A lone tryptophan sits among the many arginines of a largely helical site on the target, a DNA-binding MarR family transcriptional regulator from Actinomycetes.

Target sequence: MMRNTRGRRYHSPVADDGSGELGDLLMRAARTQRRRWRDALAPWDLSPHQARALRVVCERDGVRLSDLADSLHIAPRSATEVADGLQERGLVERTPDPGDRRAVLLRPTEEGRRIRGEVGRARAADSAELFARLGEEDRTTLARILRTLAG

The starting design is a 68-residue minibinder with three helices: NEFEGLSLDELINVLGFAYFISQMAANAEEGEEEEDEEEEEELEREYEEFPAALSDEELKLAIALAAQ

The two are predicted to dock like this:
């Protein structure tokens, strides 16, 4: 738009290469996926970060808190809060590192492994439901297009 | 191609986050004069929550893509 030289909002999406509009649509699709996922976690009363942390702990079976923070891309204090929440719910536990008794590792409990499995299946089902309106050919074409855009 | 192993939902998350980061970076240079505090708070919440939907490797890909 002419009056605000800074305002990309007034950069009309009519820049004919279409990149701004496509980016907005892509981001909206990602937001829809995240909102659906957050809502799908309600039965377990888990936040998205807690669900991701549980998966990482289950996959690595013995992860240091600092490594968890790195994997989650969050501050160490936030990783501690996430781990504490999971431990309070009986989903993970802290154990001594066999190779260094001063170090503490996060490991899943039996209940943690069970919940991780349930959550993983729920995520897969949610994703399948989201894309169910697309035919198989359209899903394949969309994936190919997105890979082209990414690469 | 680093993206060939990603499913459709993973591709959308990676590309969506990369685009989101790029838009935030572009806006930050102007000292961002948002008049709508609700919109600004929602953007900050989204930035904090978005990574939870991605794996560690998807996050690295999104960040690298946004830097291009």
């Amino acid at each position: 738009m002419m009056r605000n030289t800074r305002g990309r909002r007034y950069h009309s999406p009519v820049a004919d290469d279409g990149s701004g509009e496509l980016g907005d649509l892509l981001m909206r699709a990602a937001r829809t996926q995240r909102r659906r996922w957050r809502d799908a976690l309600a039965p377990w009363d888990l936040s998205p970060h807690q669900a991701r942390a549980l998966r990482v702990v289950c996959e690595r079976d013995g992860v240091r808190l600092s490594d968890l923070a790195d994997s989650l891309h969050i501050a160490p204090r936030s990783a501690t809060e996430v781990a504490d929440g999971l431990q309070e719910r009986g989903l993970v536990e802290r154990t001594p590192d066999p190779g260094d008794r001063r170090a503490v590792l996060l490991r899943p409990t039996e209940e943690g492994r069970r919940i991780r499995g349930e959550v993983g299946r729920a995520r897969a089902a949610d994703s399948a439901e989201l894309f169910a309106r697309l035919g198989e050919e359209d899903r394949t074409t969309l994936a190919r297009i997105l890979r082209t855009l990414a690469g | 191609n680093e993206f060939e192993g990603l499913s459709l939902d993973e591709l959308i998350n990676v590309l969506g986050f990369a685009y989101f980061i790029s838009q935030m970076a572009a806006n930050a240079e102007e000292g961002e004069e948002e008049e709508d505090e609700e919109e600004e708070e929602e953007l900050e919440r989204e930035y904090e929550e978005f990574p939870a939907a991605l794996s560690d490797e998807e996050l690295k890909l999104a960040i690298a893509l946004a830097a291009q």

All structures and binding changes described here come from prediction rather than measurement. Each trial mutates the binder and is compared with the reference, the best design so far. Only mutations that improve on the reference are carried forward.

## Trial 1: Ile63Leu

Binder Ile63, in helix 3, only grazes target His73. With leucine in its place, predicted binding is judged about equivalent to the reference. Leu63 has no lasting contact, suggesting that little is at stake in this exchange. Isoleucine stays.

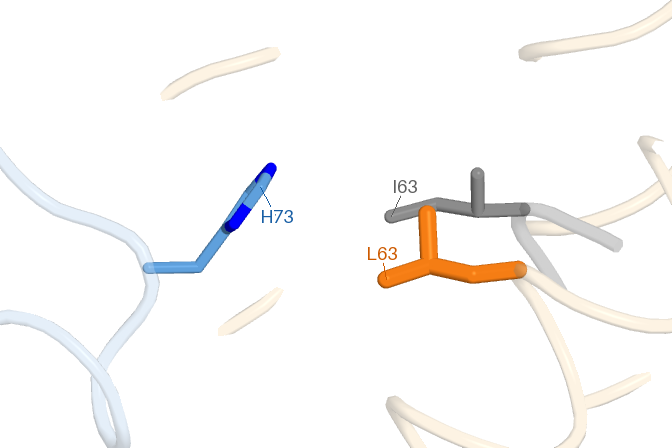
Ile63Leu beside target His73, with the old side chain gray, the new one orange and target residues blue. Each close-up shows one of several predicted models, with close polar atoms joined by dashes; the text counts only contacts that most of the models share.

## Trial 2: Leu8Ala+Glu48Ala

Binder Leu8, in helix 1, nestles against target Phe131, Arg139, Leu142 and Ala143, while binder Glu48, in helix 2, makes a backbone hydrogen bond to target His49. Computation gives far weaker binding for the double mutation. The binder can no longer be placed reliably. Lost hydrophobic bulk at position 8 is a plausible cause, but neither mutation is tested alone.

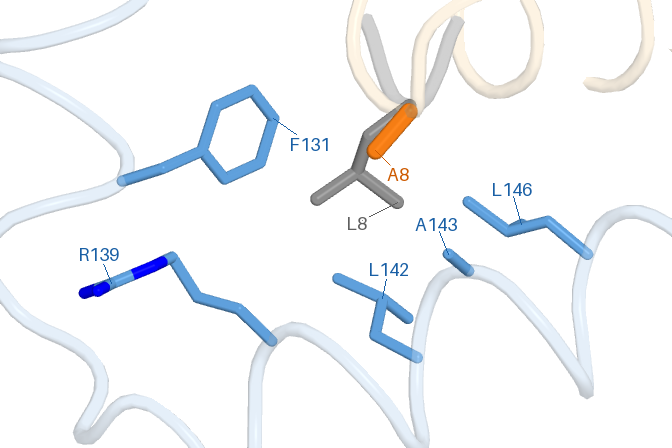
Leu8Ala with target Phe131, Arg139, Leu142, Ala143 and Leu146.

## Trial 3: Phe20Trp

Binder Phe20, in helix 1, rests on target Met27. Predicted affinity for the tryptophan variant drops sharply. Trp20 still meets Met27, so the contacts do not explain the loss; the larger ring may simply fit less well.

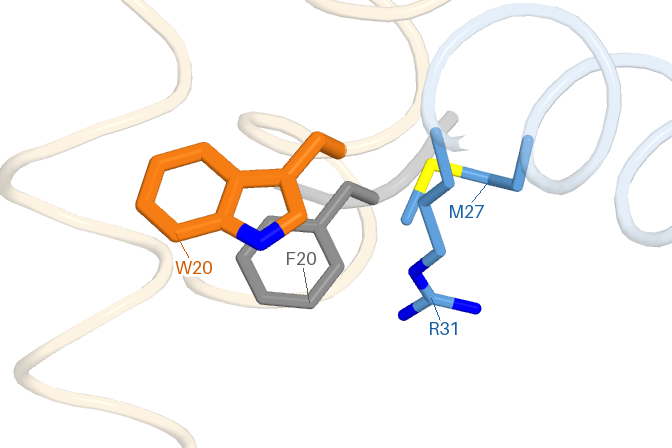
Phe20Trp with target Met27 and Arg31.

## Trial 4: Leu11Val

Binder Leu11, in helix 1, lies against target Ala143, Leu146 and Arg147. Relative to the reference, modelled binding deteriorates greatly with valine, and no dependable bound arrangement emerges. Shorter, β-branched and less suited to a helix, valine may fail to reach the same surface.

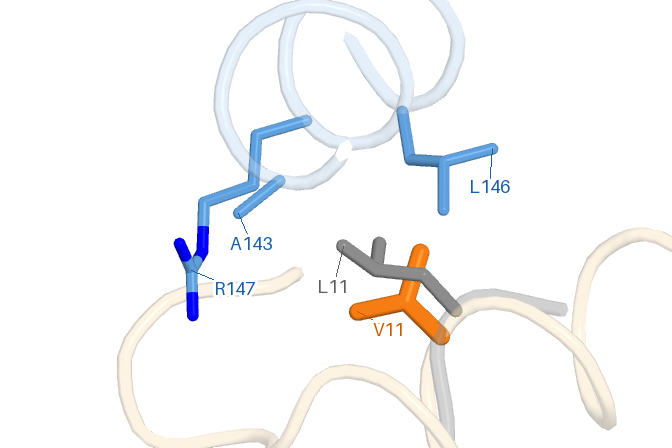
Leu11Val with target Ala143, Leu146 and Arg147.

## Trial 5: Gly16Ala+Leu54Tyr

Binder Gly16, in helix 1, skims target Leu26, Met27 and Ala30, and binder Leu54, in a loop, makes a backbone hydrogen bond to target Arg52. The variant's predicted binding is judged worse.

Ala16 presses against target Leu26 and Met27, and Tyr54 keeps the backbone bond. Elsewhere, target Arg123 gains a salt bridge with binder Asp9 but loses its hydrogen bond with binder Ala53, and binder Glu46 loses its salt bridge to target Arg34. Either added bulk might shift the binder.

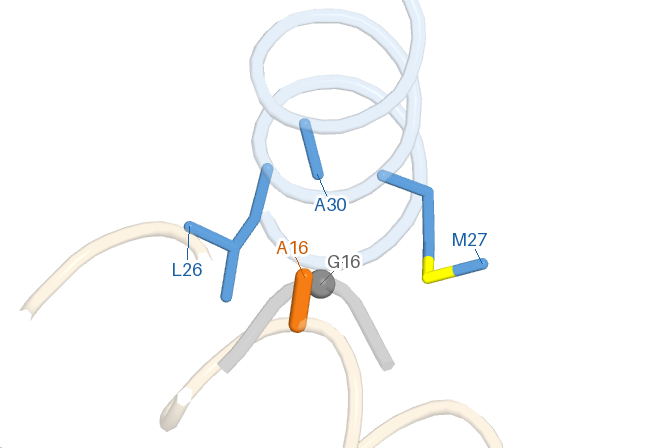
Gly16Ala with target Leu26, Met27 and Ala30.

## Trial 6: Phe20Asn

A small polar amide replaces the binder ring that covers target Met27. Computed binding is much weaker, and the binder's placement becomes uncertain. Together with the tryptophan result, this suggests that position 20 needs both the hydrophobicity and the particular size of phenylalanine.

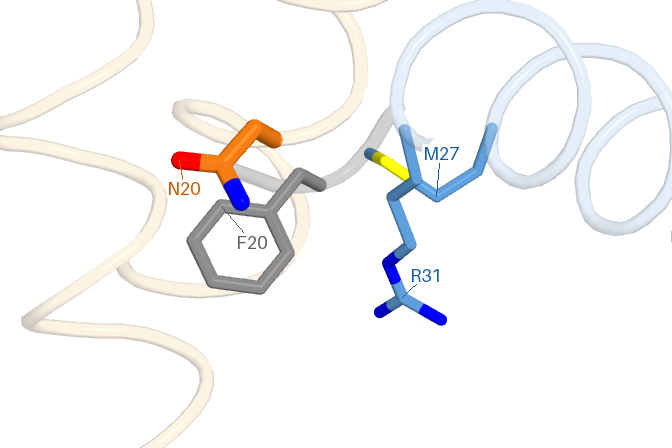
Phe20Asn with target Met27 and Arg31.

## Trial 7: Asp9Glu

Binder Asp9, in helix 1, touches target Ser127 and Phe131 and makes a backbone hydrogen bond to Gln33. Predicted affinity goes up with glutamate, and this variant becomes the reference.

Glu9 keeps the backbone bond, leans on target Gln33 instead of Phe131, and adds a salt bridge to Arg123 and a hydrogen bond to Ser127. The extra methylene probably brings the carboxylate within reach of these polar partners.

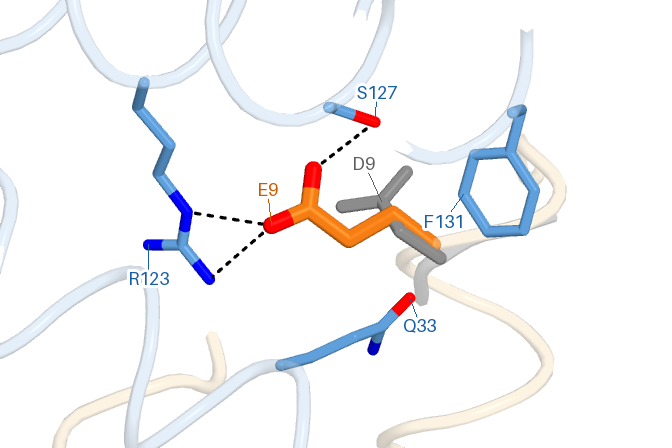
Asp9Glu with target Gln33, Arg123, Ser127 and Phe131.

## Trial 8: Leu8Ile

Binder Leu8, seated among target Phe131, Arg139, Leu142 and Ala143, is exchanged for its isomer. Relative to the reference, expected binding is essentially unchanged. Ile8 keeps those neighbours and also reaches target Leu146, so the patch appears to tolerate different branching at the same volume. Leucine stays.

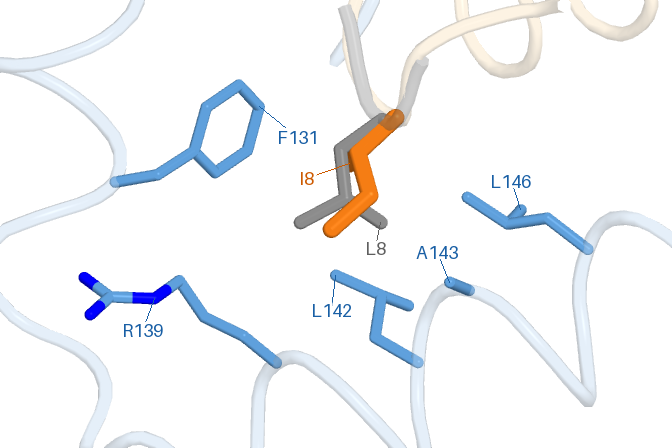
Leu8Ile with target Phe131, Arg139, Leu142, Ala143 and Leu146.

## Trial 9: Ala53Asp+Ile63Asp

Binder Ala53, in helix 2, touches target Arg34 and makes a backbone hydrogen bond to Arg123; binder Ile63 brushes target His73. With both changed to aspartate, modelled binding is judged worse.

Asp53 trades its former contacts for packing and a hydrogen bond with target Trp37, while Asp63 has no stable partner. Partly burying a charge beside the tryptophan could be costly, although the two mutations cannot be separated.

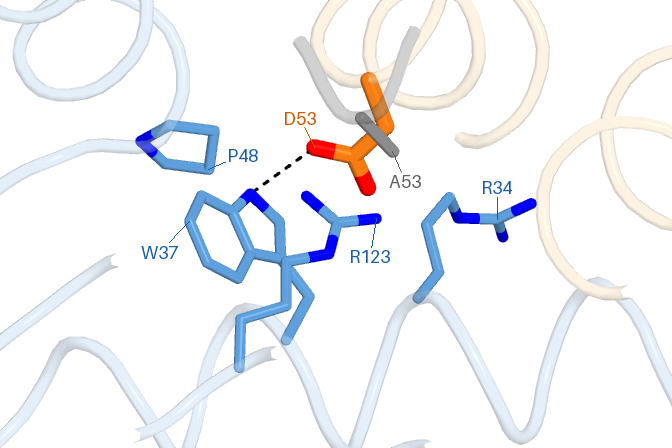
Ala53Asp with target Arg34, Trp37, Pro48 and Arg123.

## Trial 10: Ala52Leu+Leu54Met

Binder Ala52, in helix 2, meets target Pro48 and His49, and binder Leu54 has its backbone bond to target Arg52. Computation gives tighter binding for the pair, and both mutations enter the reference.

Leu52 additionally reaches target Trp37 and Arg52, while Met54 retains the backbone bond. Binder Tyr19 and Glu48 lose their hydrogen bonds to target Asp24 and His49, respectively, and binder Glu46 loses packing against target Arg34. Better filling by leucine may outweigh these losses, but methionine could also contribute.

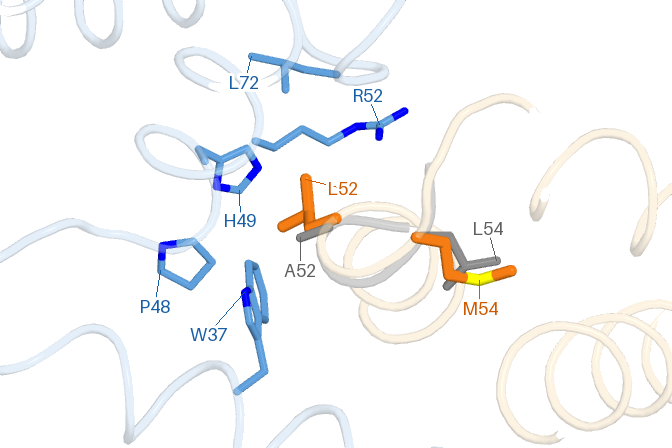
Ala52Leu+Leu54Met with target Trp37, Pro48, His49, Arg52 and Leu72.

## Trial 11: Pro51Trp

Binder Pro51, in helix 2, now makes only glancing contact with target Arg52. Predicted affinity rises with tryptophan, which is carried forward.

Trp51 lies against target Arg52, Leu72 and His73 and hydrogen-bonds to the backbone of Ser71. The indole seems to suit this spot by offering a broad face together with a hydrogen-bond donor. Nearby, binder Glu46 and Glu49 gain packing against target Arg34, while binder Leu52 leaves target Trp37.

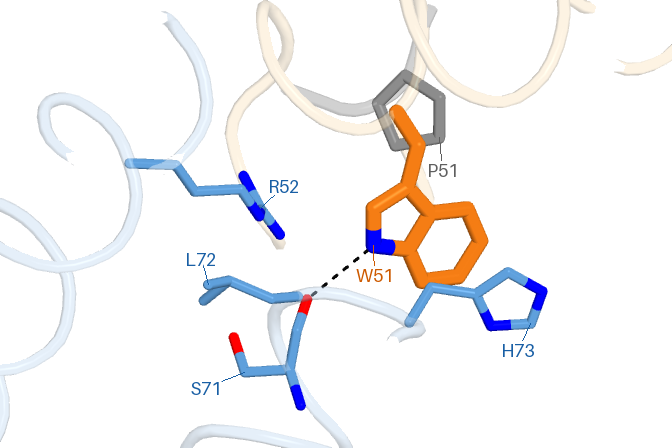
Pro51Trp with target Arg52, Ser71, Leu72 and His73.

## Trial 12: Glu49Trp

Binder Glu49, in helix 2, lies along target Arg34 and forms salt bridges with it and Arg38. Relative to the reference, predicted binding deteriorates severely with tryptophan. Trp49 touches both arginines but cannot pair with their charges, which suggests that charge matters more than surface area here.

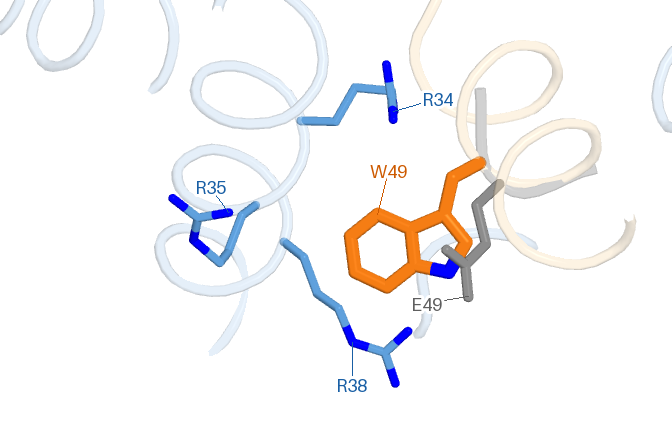
Glu49Trp with target Arg34, Arg35 and Arg38.

## Trial 13: Asp56Glu

Binder Asp56, in helix 3, forms salt bridges with target Arg52 and Arg60, close to the like charge of target Glu59. The glutamate variant's modelled binding is judged worse. Glu56 keeps the Arg60 bridge and gains a hydrogen bond to target Ser71, but loses the Arg52 bridge. The longer chain apparently overshoots a position that serves both arginines.

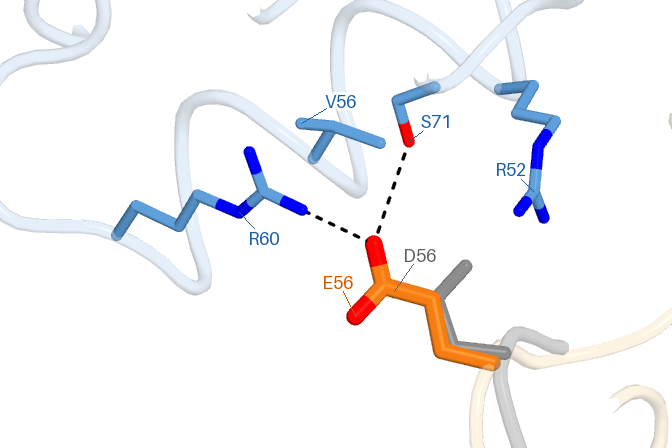
Asp56Glu with target Arg52, Val56, Arg60 and Ser71.

## Trial 14: Phe3Leu

Binder Phe3, in the N-terminal loop, covers target Ala150 and Gly151 and makes a backbone hydrogen bond to Arg147. Computed binding is weaker with leucine. Leu3 retains the bond and the Ala150 contact but misses Gly151, so the flat ring probably covers the target's C-terminus better.

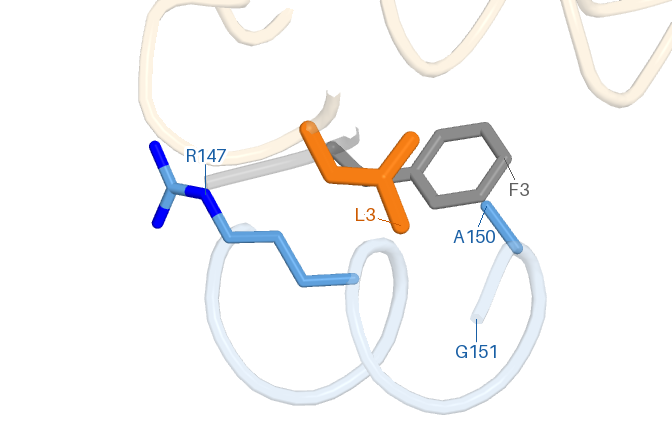
Phe3Leu with target Arg147, Ala150 and Gly151.

## Trial 15: Asn13Ala+Ser55Asp

Binder Asn13, in helix 1, hydrogen-bonds to target Gln33, and binder Ser55, in a loop, lightly brushes target Arg52 and Arg55. Predicted affinity for the double mutant falls steeply.

Ala13 scarcely reaches Gln33, and Asp55 forms no salt bridge with either arginine. The missing hydrogen bond is a likely contributor, though contacts also shift elsewhere and the aspartate may share responsibility.

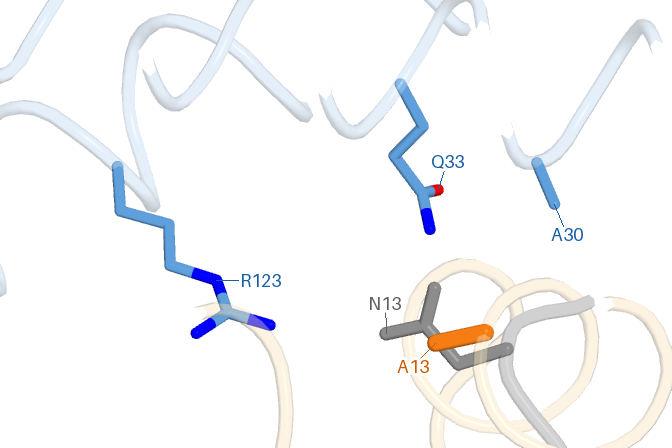
Asn13Ala with target Ala30, Gln33 and Arg123.

## Trial 16: Leu8Met

An unbranched side chain replaces binder Leu8 against target Phe131, Arg139, Leu142 and Ala143. Relative to the reference, expected binding deteriorates. Met8 keeps these contacts and adds target Leu146, as isoleucine does, while binder helix 2 loses some packing against target Arg31, Arg34 and Arg52. The flexible methionine may cost more to fix in place than either branched residue.

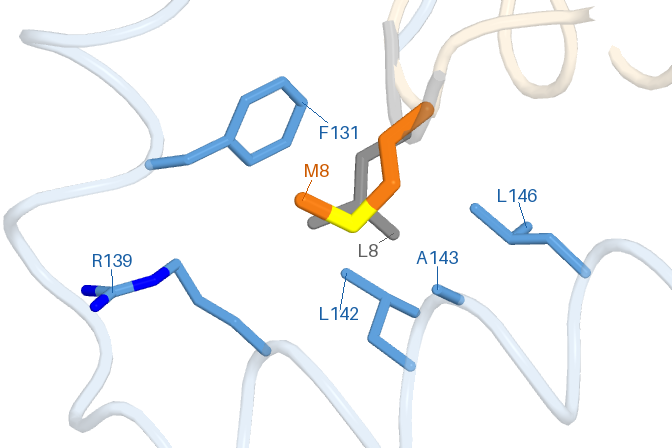
Leu8Met with target Phe131, Arg139, Leu142, Ala143 and Leu146.

## What the predictions favor

The best design carries Asp9Glu+Pro51Trp+Ala52Leu+Leu54Met. Its interface is modelled with confidence, and its predicted binding is far better than that of the starting design.

Final sequence: NEFEGLSLEELINVLGFAYFISQMAANAEEGEEEEDEEEEEELEREYEEFWLAMSDEELKLAIALAAQ

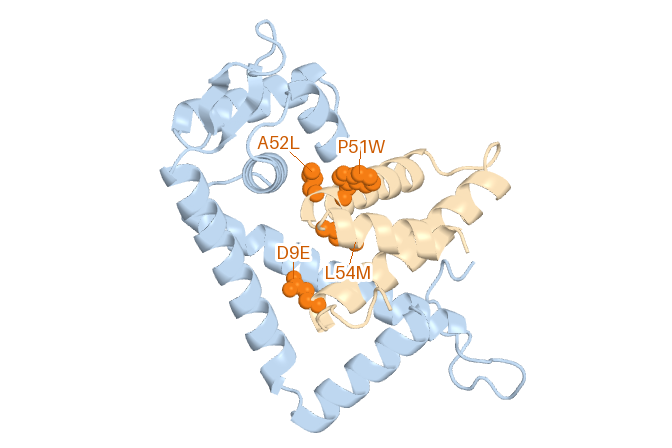
The whole final complex, with the target pale blue, the binder pale orange and side chains that differ from the start as orange spheres.

The predictions favor a hydrophobic face on binder helix 1, with leucine or isoleucine at 8, leucine at 11 and phenylalanine at 20, flanked by Phe3 in the loop. Binder Ile12, Leu15 and Tyr19 extend this face but are untested. On helix 2, they favor tryptophan at 51 against target Leu72 and His73, and leucine at 52, tested only together with methionine at 54.

The target's arginines are best met by acids of suitable length: glutamate at binder position 9 for Arg123, glutamate at 49 for Arg34 and Arg38, and aspartate at 56 for Arg52 and Arg60. Binder Asn13, Gly16 and Ala53 also seem worth keeping, although that evidence comes from paired mutations.

The predictions discourage shrinking the hydrophobic anchors, placing methionine at 8 or tryptophan at 20, and trading salt bridges for aromatic bulk.